User: How does an antibody grip a surface where charged and greasy side chains sit side by side? My target is a nucleotidyltransferase family protein from Candidatus Uhrbacteria.

Target: MQKIDIVHIIEEDECMMKVLRAVYTLQLPDWWIGAGFIRNKIWDMLQGEGCVPPGDIDVVYFDPANLLEDQEKIYEHQLENIYPTGKWSVKNMARMHVVNGDDPYVSSLDAIAHWPETATAVAVTLDESEKVLFQTPHGADDLLQMIIRPTPVFKKKLEEFRRRTEKKNWKEKWSKVQIKG

Starting Fv: VH: DVQLQESGPSLVKPSQTLSLTCSVTGDSVASDSWSWIRKFPGNRLEYMGYVFLLGRTYYNPSLKSRISITRDTSKNQYYLDLNSVTTEDTATYYCANGDLQYWGQGTLVTVSA VL: DIVLTQSPATLSVTPGNSVSLSCRASQSIYKDLHWYQQKSHESPRLLIKYASTLVSGIPSRFSGSGSGTDFTLSINSVETEDFGMYFCQQDISLPLTFGGGTKLEIK

Model: It must cover the hydrophobic groups while finding partners for polar ones, here along the N-terminal helix and nearby strands. All structures and outcomes that follow are computed predictions, plausible but unmeasured. H: and L: mark the antibody's heavy and light chains, and unprefixed residues are the target's. Numbering is sequential along each chain.

User: Does H:G98I with L:S93Y help or harm binding?

Model: It is predicted to harm it greatly. H:Gly98 in CDR-H3 grazes Gln2 and Ile4, while L:Ser93 in CDR-L3 skims Ile4 and Lys131 through Leu133. The variant cannot be placed reliably, perhaps because the added bulk does not fit. The starting design remains the template, our best so far.

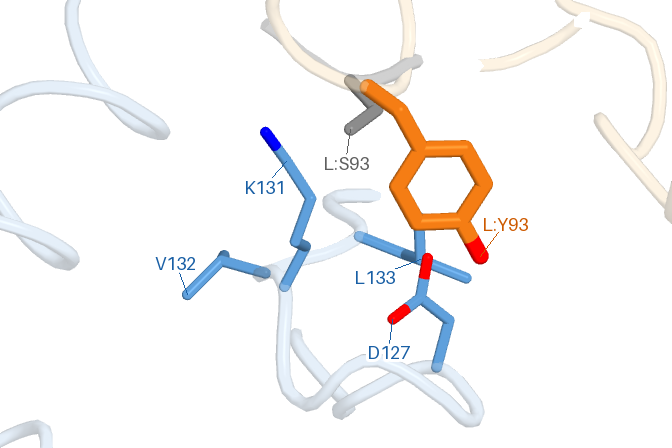
L:S93Y is overlaid on the earlier pose near Asp127, Lys131, Val132 and Leu133, with the old side chain gray, the new orange and target residues blue. Only one of the repeated predictions is pictured each time, with dashes for its possible hydrogen bonds; the text follows the consensus of the predictions, so the two can differ.

User: How would binding shift with H:D32E and H:R56K?

Model: It would likely weaken. In CDR-H1, the longer glutamate keeps the hydrogen bond to Gln2 but no longer nestles against it. In CDR-H2, lysine loses arginine's faint contact with Glu12 and Met45. Preserving charge apparently does not preserve fit.

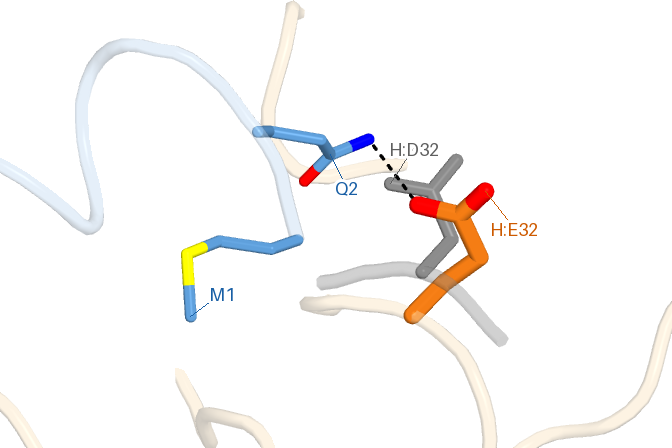
H:D32E is shown beside Met1 and Gln2.

User: True or false: L:Y30F with L:S93I would outperform the template.

Model: False, it is expected to underperform. In CDR-L1, phenylalanine lies against Trp32, Leu109 and Gln135 as tyrosine does, while L:Ile93 makes firmer contact with Lys131 and Leu133. These contacts do not explain the decline.

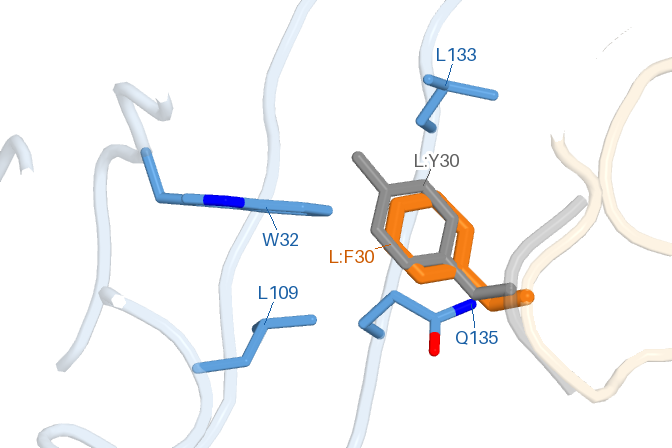
L:Y30F is shown with Trp32, Leu109, Leu133 and Gln135.

User: Give a verdict on H:F52M with H:R56M: tighter, looser or the same?

Model: Tighter, by prediction. In CDR-H2, H:Met52 retains phenylalanine's contacts with Asp5 and Ile9 but gives up His8. H:Met56 settles against His8, Ile9 and Glu12, where arginine only brushes the target. A flexible, uncharged chain may suit this helix face, though neither mutation is tested alone. Both enter the template.

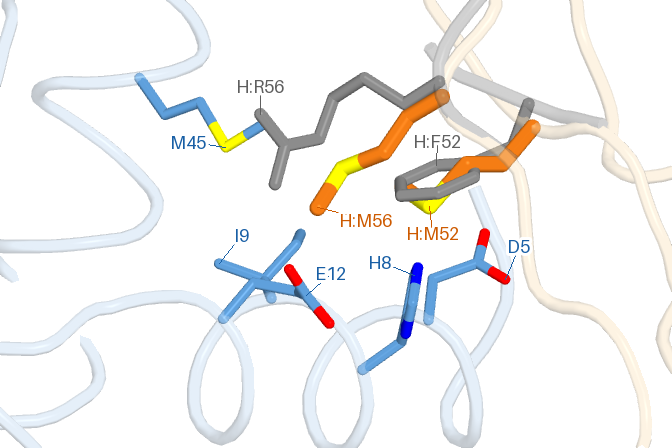
H:F52M and H:R56M are shown with Asp5, His8, Ile9, Glu12 and Met45.

User: Can you tell me how binding shifts, if at all, with H:L54F and L:L94F?

Model: Predicted binding shifts downward. In CDR-H2, H:Phe54 reaches Met45, where leucine has no lasting contact. In CDR-L3, L:Phe94 still touches Ile4 and His8 but loses leucine's backbone hydrogen bond to Lys131. H:Met56 also leaves His8 and Ile9, suggesting that the interface shifts to accommodate a ring.

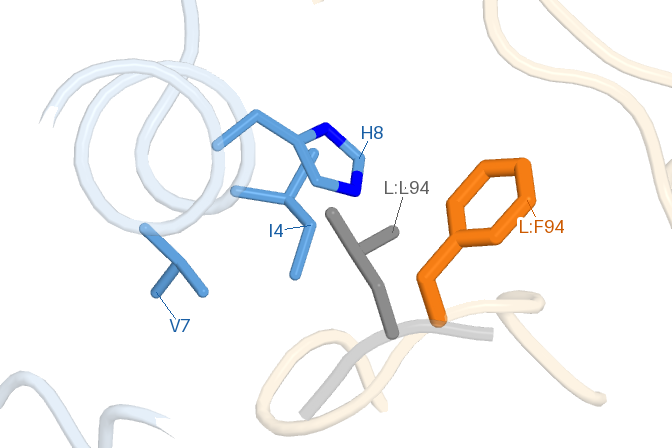
L:L94F is shown beside Ile4, Val7 and His8.

User: Tell me plainly whether H:M56Y with L:L94S helps or harms.

Model: It harms modelled binding severely. H:Tyr56 gives up methionine's hold on the helix and merely grazes Met45. L:Ser94 keeps the Lys131 backbone bond and hydrogen-bonds to His8, but loses leucine's snug fit against Ile4 and His8. The new polar contact probably cannot repay the lost nonpolar coverage.

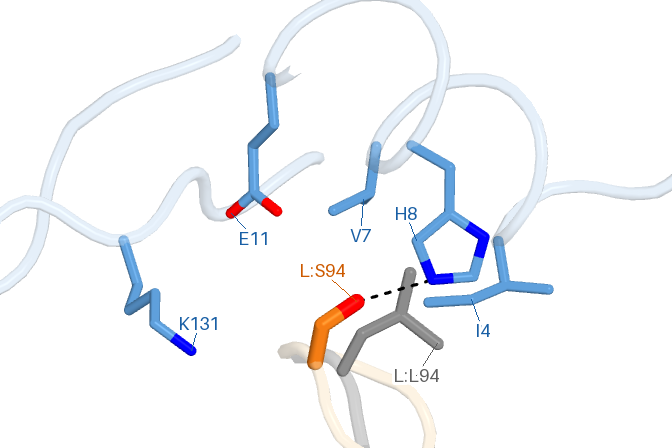
L:L94S is shown with Ile4, Val7, His8, Glu11 and Lys131.

User: What would happen to binding with L:Y30F and L:L96Y?

Model: It would likely weaken sharply. In the template, L:Tyr30 covers Trp32, Leu109 and Gln135, and L:Leu96 in CDR-L3 meets Ile4. The variant has no dependable binding pose, so crowding near Ile4 is only a guess.

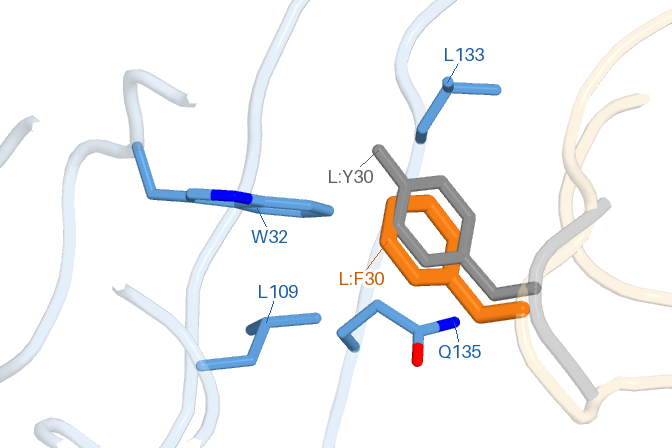
L:Y30F is shown near Trp32, Leu109, Leu133 and Gln135.

User: True or false: H:S31P with H:T57I would beat the template.

Model: True, it is predicted to bind better. Proline in CDR-H1 drops serine's glancing contact with Met1, and isoleucine in CDR-H2 keeps threonine's backbone hydrogen bond to His8. The contacts leave the gain unexplained, although proline might stiffen its loop. Both mutations carry forward.

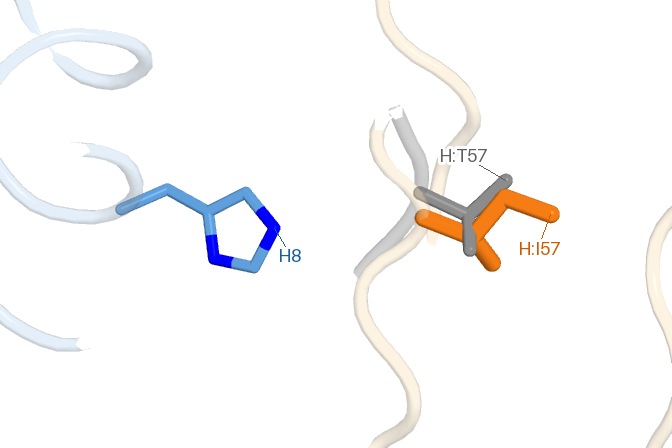
H:T57I is shown beside His8.

User: Is L:I92V with L:L94F tighter, looser or the same?

Model: Much looser, as modelled. In CDR-L3, the shorter valine loses isoleucine's contact with Leu133, and L:Phe94 again loses the Lys131 backbone bond. The hydrogen bond from L:Gln27 to Asp127 also disappears, so the light chain seems to slacken its hold on the strands.

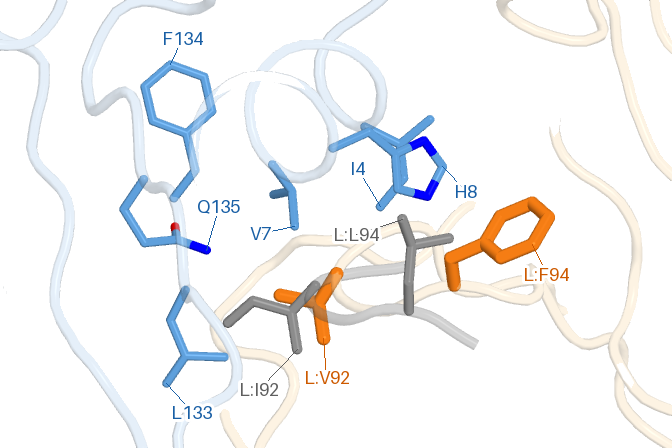
L:L94F and L:I92V are shown with Ile4, Val7, His8, Leu133, Phe134 and Gln135.

User: How does binding shift, if at all, with L:L94F and L:L96R?

Model: It is not expected to shift appreciably, so the template stays. This round, L:Phe94 keeps leucine's contacts, including the Lys131 bond, and adds Val7. L:Arg96 meets Ile4 as leucine does, perhaps through its hydrocarbon stem. The ring may be tolerable when that backbone bond survives.

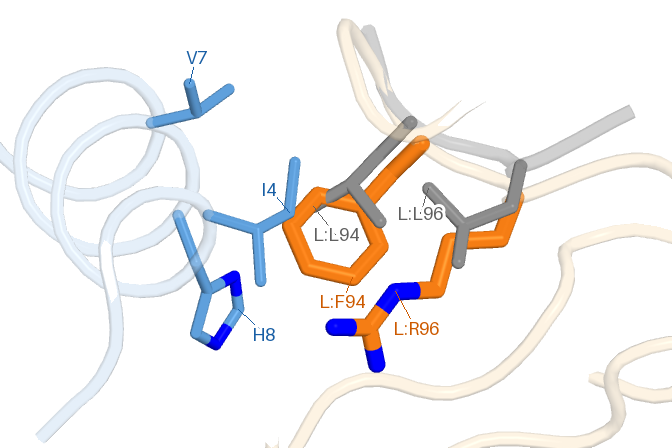
L:L94F and L:L96R are shown with Ile4, Val7 and His8.

User: Does H:L53V with L:D91S help or harm?

Model: It helps predicted binding. In CDR-H2, valine rests against Met1, whereas leucine has no stable partner. In CDR-L3, serine only skims Ile4, as aspartate does. The new hydrophobic contact could contribute, as could removing a charge near Ile4. Both mutations join the template.

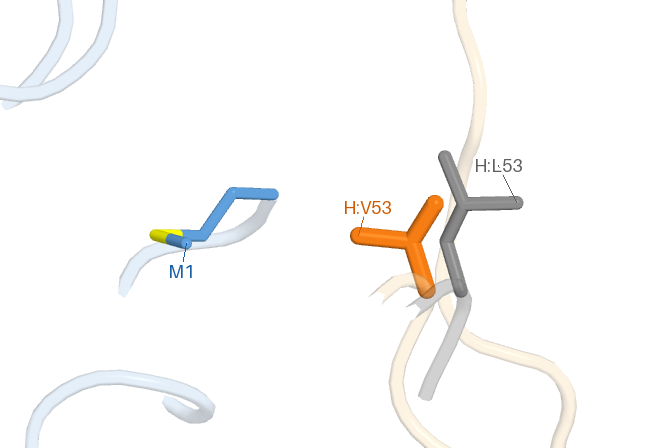
H:L53V is shown beside Met1.

User: How would binding respond to H:I57T and L:L94F?

Model: It would probably weaken. H:Thr57 loses the backbone bond to His8, L:Phe94 loses Ile4 and Lys131, and H:Met52 and H:Met56 both leave Ile9. H:Tyr58 gains a hydrogen bond to Glu12, apparently too little compensation. Threonine makes the His8 bond in the starting design, so a wider rearrangement seems likely.

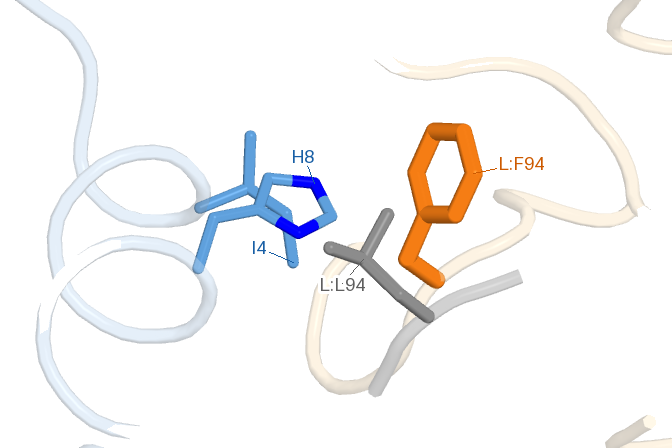
L:L94F is shown beside Ile4 and His8.

User: True or false: H:Y58L with L:D32E would outperform the template.

Model: False, its computed binding is far worse. Leucine in CDR-H2 still touches His8, and glutamate in CDR-L1 preserves the Lys3 salt bridge and Gln135 hydrogen bond. However, H:Ile57 loses its backbone bond to His8. The neighbouring tyrosine may help position that backbone, but either mutation could be responsible.

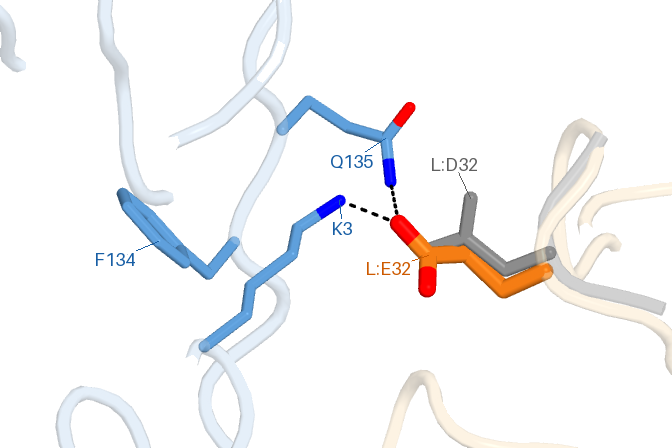
L:D32E is shown with Lys3, Phe134 and Gln135.

User: What is the verdict on H:L54F with L:K31Q: tighter, looser or the same?

Model: About the same, by prediction. H:Leu54 now touches Met1 in the template, and phenylalanine keeps that contact while adding Met45. In CDR-L1, glutamine brushes Gln135, where lysine makes no lasting contact. These additions seem to count for little, and neither mutation is kept.

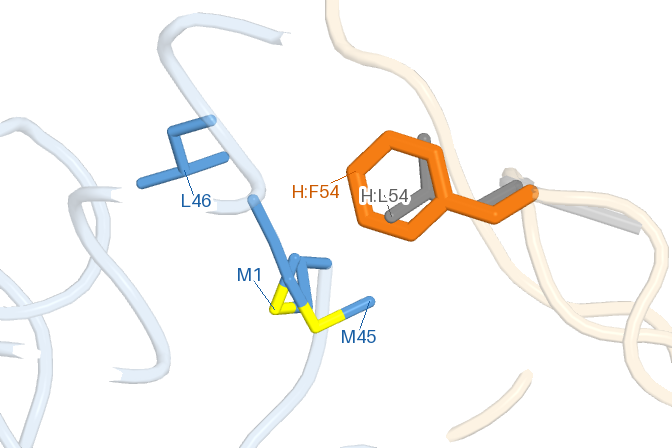
H:L54F is shown with Met1, Met45 and Leu46.

User: Can you say whether binding shifts with H:D99Y and L:Y50P?

Model: Modelled binding stays about level. Tyrosine in CDR-H3 leans on Gln2 just as aspartate does, and proline in CDR-L2 loses only a faint touch on Lys3. The template is unchanged.

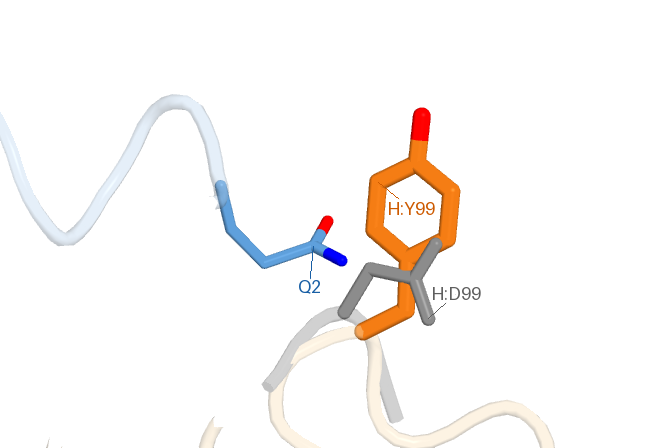
H:D99Y is shown beside Gln2.

User: Which design is best overall?

Model: The template carrying H:S31P, H:F52M, H:L53V, H:R56M, H:T57I and L:D91S. It is predicted to bind far better than the start, with a confidently modelled interface.

Its sequence: VH: DVQLQESGPSLVKPSQTLSLTCSVTGDSVAPDSWSWIRKFPGNRLEYMGYVMVLGMIYYNPSLKSRISITRDTSKNQYYLDLNSVTTEDTATYYCANGDLQYWGQGTLVTVSA VL: DIVLTQSPATLSVTPGNSVSLSCRASQSIYKDLHWYQQKSHESPRLLIKYASTLVSGIPSRFSGSGSGTDFTLSINSVETEDFGMYFCQQSISLPLTFGGGTKLEIK

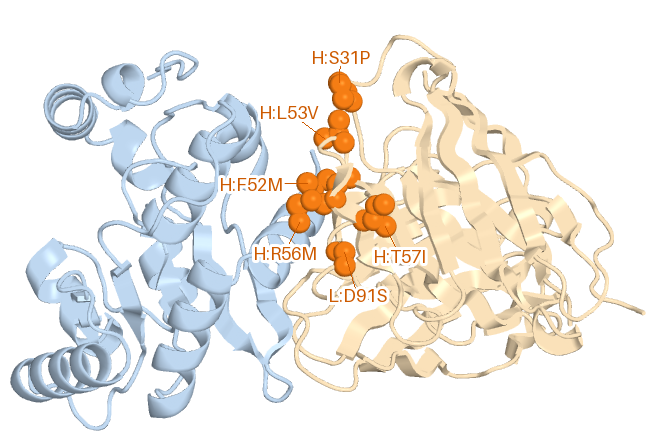
The whole final complex shows the target in pale blue and the binder in pale orange, with side chains changed from the start as orange spheres.

User: What does this target want from a binder?

Model: The predictions favor nonpolar side chains along the helix: flexible H:Met52 and H:Met56 around Ile9, and L:Leu94 and L:Leu96 against Ile4. Aromatic H:Tyr50 and H:Tyr58 meet His8, while H:Val53 and H:Leu54 cover Met1. On the strands, L:Ile92 covers Leu133 and L:Tyr30 covers Trp32.

They also favor retaining the polar partners: H:Asp32 for Gln2, the hydroxyl-bearing H:Ser33 and H:Tyr50 for Asp5, L:Asp32 for Lys3 and Gln135, and L:Gln27 for Asp127. The backbone bonds from H:Ile57 to His8 and L:Leu94 to Lys131 look worth protecting, since losing either accompanies weaker predicted binding.

They disfavor variants that lengthen either Asp32, shorten L:Ile92, enlarge L:Ser93 or put tyrosine in place of H:Met56, and no variant replacing L:Leu94 does better than a tie. Because the mutations come in pairs, each single-position preference remains an inference.